The target is a DUF664 domain-containing protein from Corynebacterium, and the sequence used here may be a single domain of it. The binding site is largely helical, with a hydrophobic stretch bordered by charged residues and loops.

Target sequence: MAVQVDRSGVTHVPLRSRWTVAGLLNHQRYVIRFWIANVVVGADLPVPWTDDSPHEDWNADPEVTVETFVDTLRQEWEDALSLLATYPPGEPASQADEDGRHPTVGWVLSHLLAEVSRHAGHMDAVCEILELSPVD

The starting design is a 75-residue minibinder: GPPSARPYSPELASILASVTLEELKKYIAGQIELLASLALGKRPKSRRSFFREKMGYSDEETERALEIIKEAVKQ

Structure prediction before any mutation:
Amino acid sequence: MAVQVDRSGVTHVPLRSRWTVAGLLNHQRYVIRFWIANVVVGADLPVPWTDDSPHEDWNADPEVTVETFVDTLRQEWEDALSLLATYPPGEPASQADEDGRHPTVGWVLSHLLAEVSRHAGHMDAVCEILELSPVD
Amino acid sequence: GPPSARPYSPELASILASVTLEELKKYIAGQIELLASLALGKRPKSRRSFFREKMGYSDEETERALEIIKEAVKQ
Repeated sequence: MAVQVDRSGVTHVPLRSRWTVAGLLNHQRYVIRFWIANVVVGADLPVPWTDDSPHEDWNADPEVTVETFVDTLRQEWEDALSLLATYPPGEPASQADEDGRHPTVGWVLSHLLAEVSRHAGHMDAVCEILELSPVD
Repeated sequence: GPPSARPYSPELASILASVTLEELKKYIAGQIELLASLALGKRPKSRRSFFREKMGYSDEETERALEIIKEAVKQ
């Protein structure tokens, strides 16, 4: 179900278009893909952003249901775990991050935990602000 | 866009010295399910109740997960 958006929006936040229900789910999917599949394992799977369009992971197809975005996110995580299971334990990531560092798997998983937990908070806020009916 | 690695806070680094990779994977899975539940309009009373009731964590495991998450999100 799409969250209804009123004109009241969150002021001063330049990321309002990113904080849609579908956008948060799609972003989280690609954060997982980037860190585990691409940075750790080196699988080089496609991501939607480019230097010229750095926020395309937030641009969710309006024809896709929230349930489908949820299922896709779950699948991305399961696929990431399968890839990670084949990666030698204790090996630094196969690819460097933006700062030229090869992070450990422990760092990557800790970062992902922080990111998904933050986005759960963002989702809670988005759903509360945009929900027009109380949840009993 | 692509995220960048960032150093841990001293508090998070201390906590993570004893956390296993399997624990981290479990907690991430739990937060993905929380994100999904919220997206589908199924709002739990609290993160604690979600861990206990939906994910089946023990009381001890719940408090450990909450502590780790609290420090991680401060970064």

All structures and outcomes described here come from computation, and no affinity has been measured.

At the start, the binder's second helix supplies most of the interface, laying Ile28, Ile32, Leu35 and Leu38 against target residues that include Trp77, Leu109, Leu113 and Met123. The binder's N-terminal loop reaches the target's Phe34, Trp35 and Trp49, while its fourth helix lies by target Leu113 to Arg118. Each variant is made from the best design so far, called the incumbent, and compared with it.

A36M lengthens a second-helix alanine that rests on target Val70. Predicted binding is about the same, and the starting design stays. The methionine adds contact with target Arg74, but binder Glu33 loses its salt bridge to that arginine, so gain and loss may cancel.

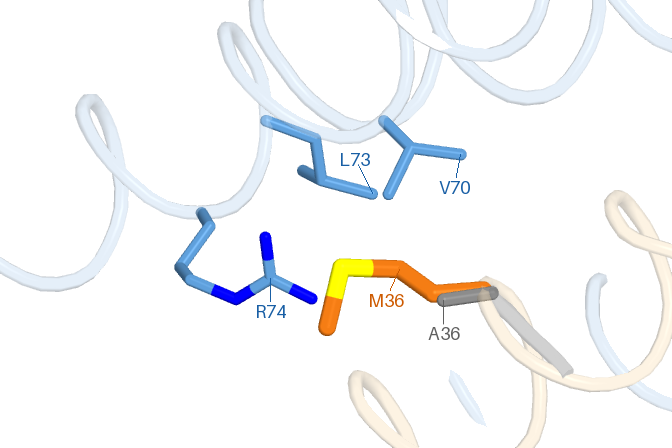
A36M beside target Val70, Leu73 and Arg74, with the old side chain gray, the new one orange and target residues blue. Each close-up shows one of several predicted models, with close polar atoms joined by dashes; the discussion ignores those that don't recur across predictions.

G1A alters the binder's first residue, whose backbone hydrogen-bonds to target Pro54 and Asp57. Predicted affinity hardly moves, and the substitution is dropped. The alanine has no lasting contact with the target, which suggests that these terminal hydrogen bonds contribute little.

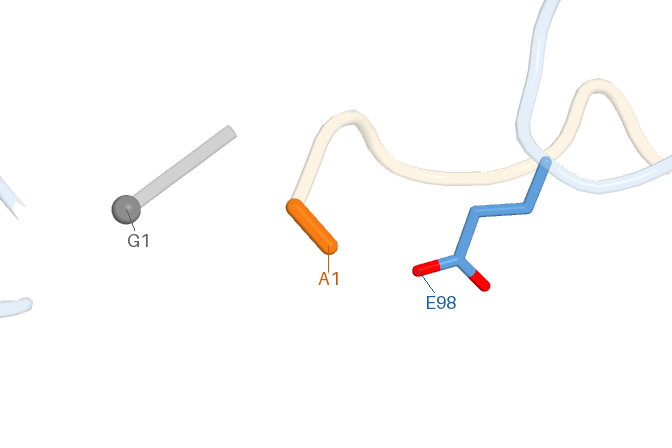
G1A near target Glu98, with the old binder superimposed on the new pose.

In the second helix, L21M replaces a leucine lying against target Val105 and Leu109. The modelled interaction is essentially unchanged, so leucine remains. Methionine keeps both partners and reaches target Pro89, while binder Lys25 picks up target Leu84. These additions may be too peripheral to matter.

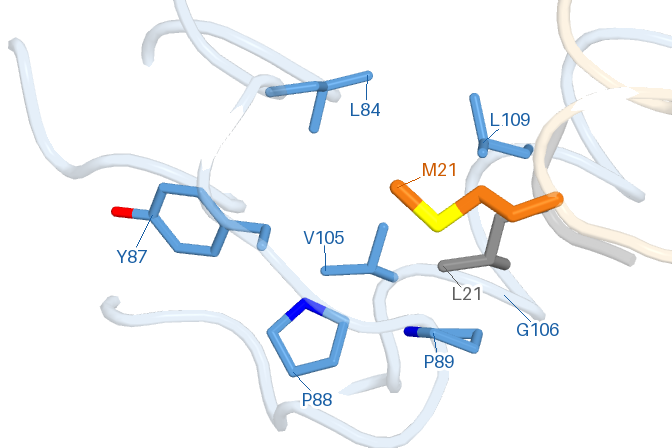
L21M among target Leu84, Pro89, Val105 and Leu109.

K25V shortens a second-helix lysine that leans on target Leu81 and Leu109. The variant is expected to bind about as well as the incumbent and is set aside. Valine keeps Leu81 and trades Leu109 for target Trp77, apparently an even exchange of hydrophobic contact.

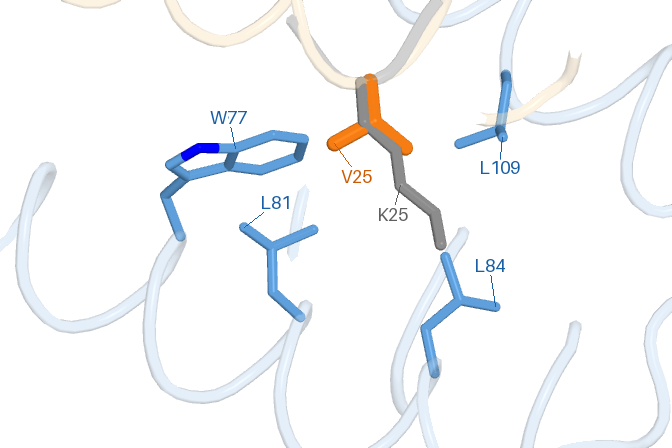
K25V with target Trp77, Leu81, Leu84 and Leu109.

K25Y puts an aromatic ring in place of the same lysine, over target Leu81 and Leu109. Predicted binding stays level, and the incumbent holds. Tyrosine adds target Leu84, but binder Leu21 leaves Leu109 and binder Tyr8 loses a hydrogen bond to the backbone of target Trp107, possibly offsetting the gain.

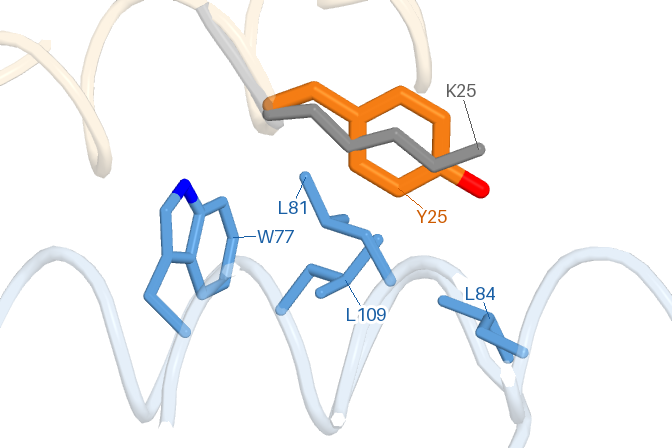
K25Y beside target Trp77, Leu81, Leu84 and Leu109.

K25I offers those two target leucines a branched side chain instead of lysine. With no real change in predicted affinity, it is not kept. Isoleucine touches both and also target Trp77, while binder Ala5 slips off target Trp107. The lysine's aliphatic stem probably already supplies what packing this position needs.

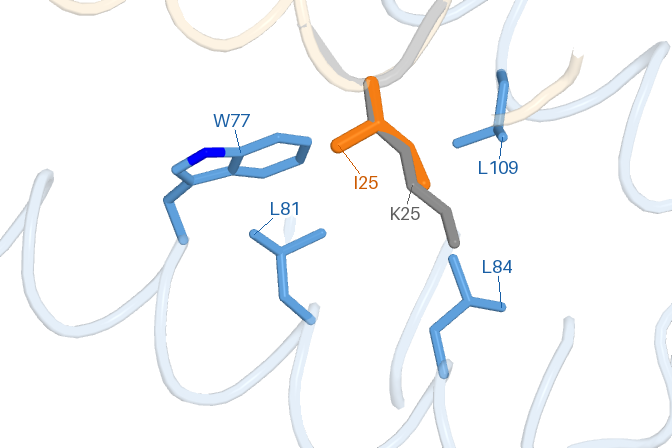
K25I among target Trp77, Leu81, Leu84 and Leu109.

R47Q removes the charge from a third-helix arginine that only grazes target Ser117 and Ala120. Predicted binding is stronger, and this variant becomes the incumbent. The glutamine has no persistent target contact in this model. Elsewhere, binder Leu12 and Leu16 settle onto target Trp107 as binder Tyr8 leaves it, and binder Gln31 stops packing against Ser117. Losing a long, charged side chain may let the binder seat differently, but the local contacts do not explain the gain.

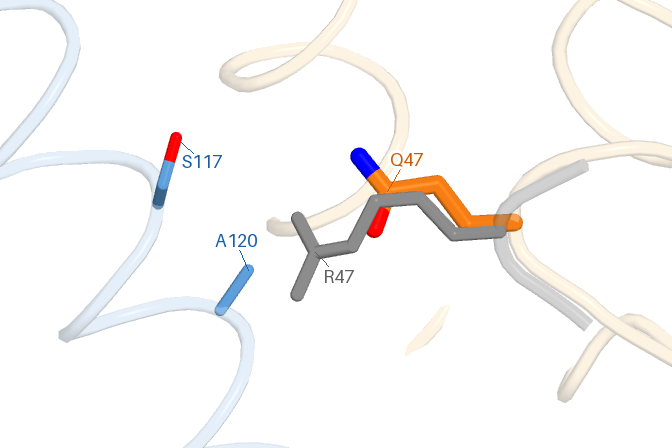
R47Q near target Ser117 and Ala120.

With Gln47 carried forward, A5P stiffens the N-terminal loop at an alanine touching target Asp97. The modelled interaction is no different to speak of, and alanine stays. Proline meets target Trp35 and Glu98 instead, seemingly swapping one modest foothold for another.

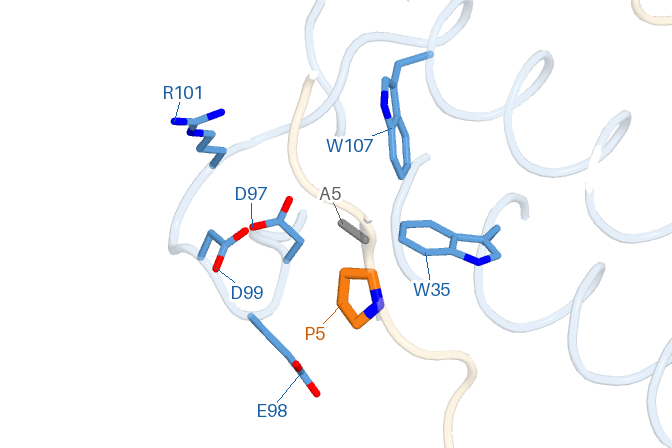
A5P with target Trp35, Asp97, Glu98 and Trp107.

V73L enlarges a fourth-helix valine that touches target Ala114 and hydrogen-bonds through its backbone to target Arg118. Predicted affinity is similar, leaving the incumbent in place. Leucine spreads across target Ala114, Ser117 and Arg118 but gives up the hydrogen bond, which may balance the wider packing.

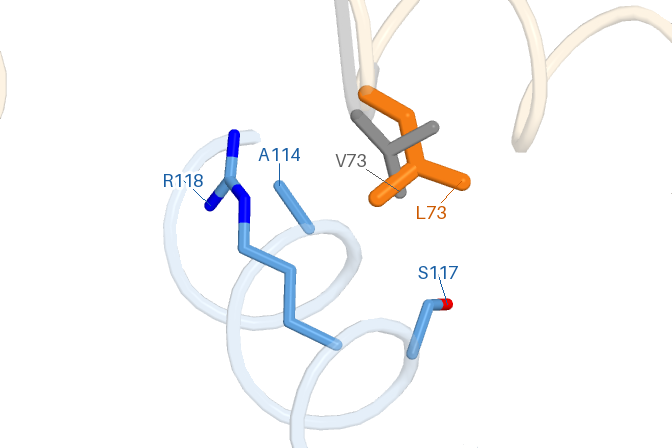
V73L beside target Ala114, Ser117 and Arg118.

L34F exchanges a second-helix leucine on target Ala120 for phenylalanine. This is expected to be an equally good binder, and it is not adopted. Although nearby binder Leu35 gains contact with Ala120, the ring finds no new partner, so its extra surface probably goes unused.

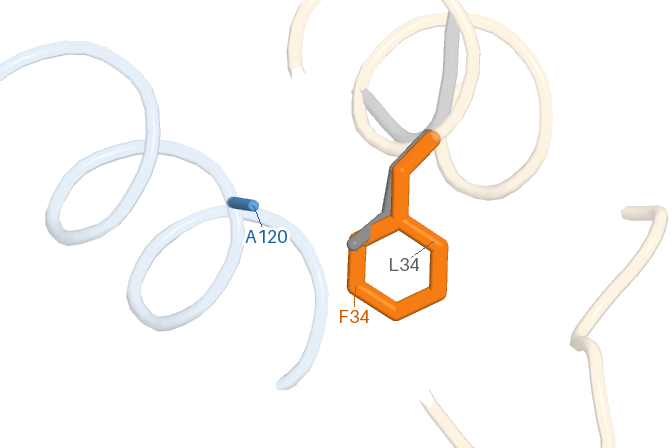
L34F next to target Ala120.

L24K introduces a charge in the second helix, where leucine sits against target Leu109. The modelled interaction gets stronger, and Lys24 joins Gln47 in the incumbent. Lysine retains Leu109, lies against target Ser110, and hydrogen-bonds to both Ser110 and the backbone of target Gly106. Its stem likely does the leucine's job while its amino group satisfies oxygens at the rim of the hydrophobic patch. Neighbouring shifts may also contribute: binder Tyr8 gains a hydrogen bond to the backbone of target His111, and binder Leu16 moves from target Gly106 and Trp107 to Ser110.

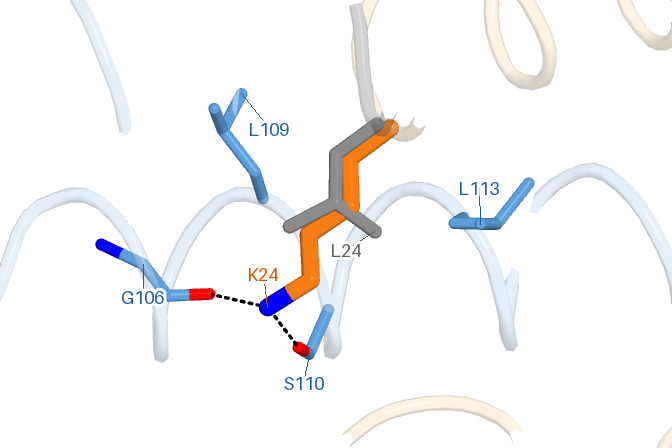
L24K among target Gly106, Leu109, Ser110 and Leu113.

A72L adds bulk to a fourth-helix alanine nestled against target Ser117 and Arg118. Predicted affinity is lower, so alanine is retained. The leucine lies on target Leu113 and Ala114 instead, with a backbone hydrogen bond to Arg118. The binder's N-terminal loop also rearranges, gaining hydrogen bonds while its Pro3 loses target Val31 and Trp49. The larger side chain probably cannot fit where alanine sits and shifts the pose.

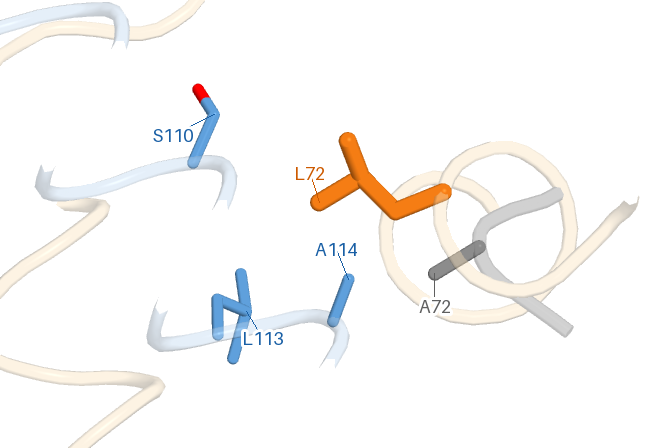
A72L near target Ser110, Leu113 and Ala114, with the old binder superimposed on the new pose.

R43K changes a loop arginine that forms salt bridges with target Asp124, Glu128 and Glu131. Predicted binding holds steady, and arginine stays. Lysine bridges only to Asp124, though it still touches both glutamates and target Cys127. A positive charge near this acidic patch may matter more than the exact pairing.

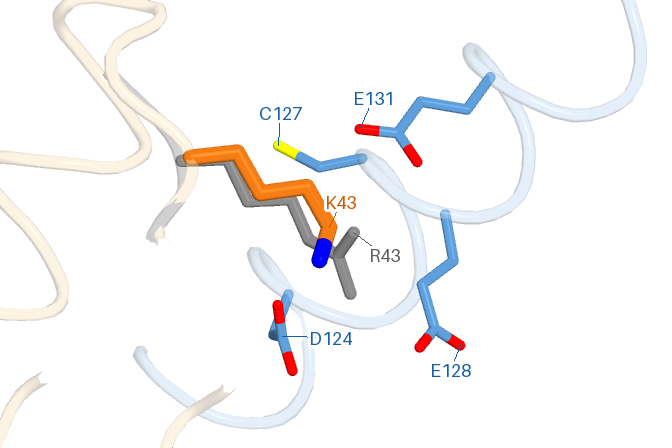
R43K with target Asp124, Cys127, Glu128 and Glu131.

L21F replaces binder Leu21, which in this incumbent touches only target Leu109. The result is comparable in predicted affinity and is not carried forward. Phenylalanine extends to target Pro89, Val105 and Gly106, yet as with methionine, covering more of this edge seems to bring little.

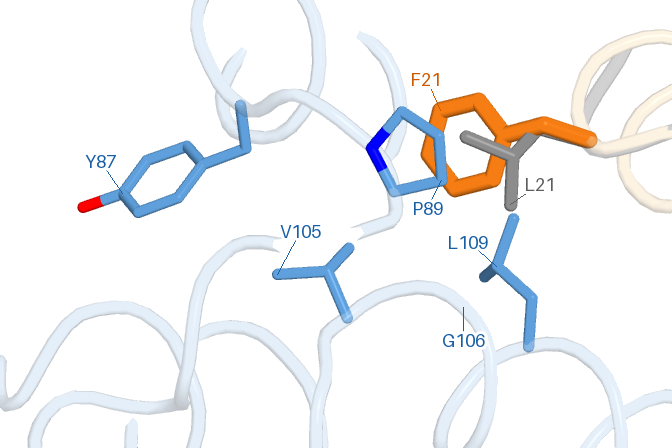
L21F among target Pro89, Val105, Gly106 and Leu109.

S4P replaces a loop serine that merely brushes target Trp35, Glu98 and His111. The modelled interaction stays much as it is, as does the incumbent. Proline finds no stable partner, binder Pro3 loses target Val31, Phe34 and Trp49, and binder Gly1 gains a hydrogen bond to target Asp57. The loop appears to have several equivalent arrangements, so the lost Pro3 contacts alone are unlikely to explain the A72L result.

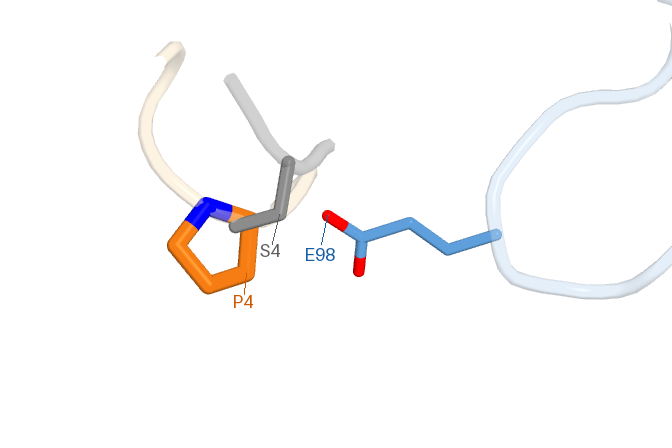
S4P near target Glu98.

A36L places leucine where binder Ala36 meets target Val70. Expected binding is about equal, and alanine is kept. Leucine also reaches target Leu73 and Arg74. Taken with A36M, this suggests room for a larger side chain but no need for one.

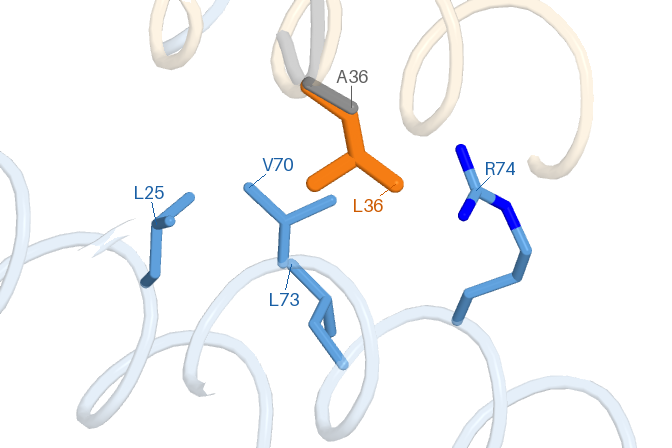
A36L beside target Leu25, Val70, Leu73 and Arg74.

The best design overall is L24K/R47Q: GPPSARPYSPELASILASVTLEEKKKYIAGQIELLASLALGKRPKSQRSFFREKMGYSDEETERALEIIKEAVKQ

It is expected to be a far stronger binder than the starting design, and its interface is predicted with confidence. In this model, binder Gln47 hydrogen-bonds to target Asp124, a contact not seen when that substitution first enters.

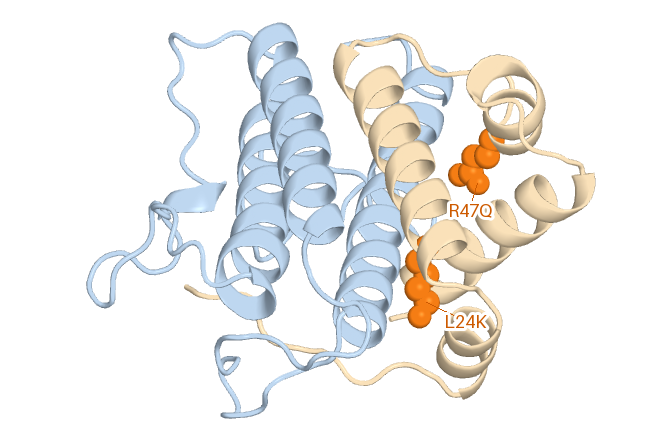
The whole final complex, with the target pale blue, the binder pale orange and the L24K/R47Q side chains as orange spheres.

The predictions favor a binder whose second helix presents aliphatic side chains at Ile28, Ile32, Leu35 and Leu38 to the target surface running from Trp77 and Leu109 to Met123. Polar partners flank them, with binder Gln31 on target Ser117 and binder Glu33 on target Arg74. None of these positions is varied here, so their importance is inferred from contacts. At binder position 43, either arginine or lysine suits the target's acidic patch.

The clearest preferences are for lysine over leucine at binder position 24, where it can both pack and donate hydrogen bonds, and for neutral glutamine over arginine at 47. The predictions also favor keeping position 72 small, making leucine the substitution to avoid there. Larger or more hydrophobic side chains at binder positions 21, 25, 34, 36 and 73, and extra prolines in the N-terminal loop, are tolerated but leave predicted affinity where it is.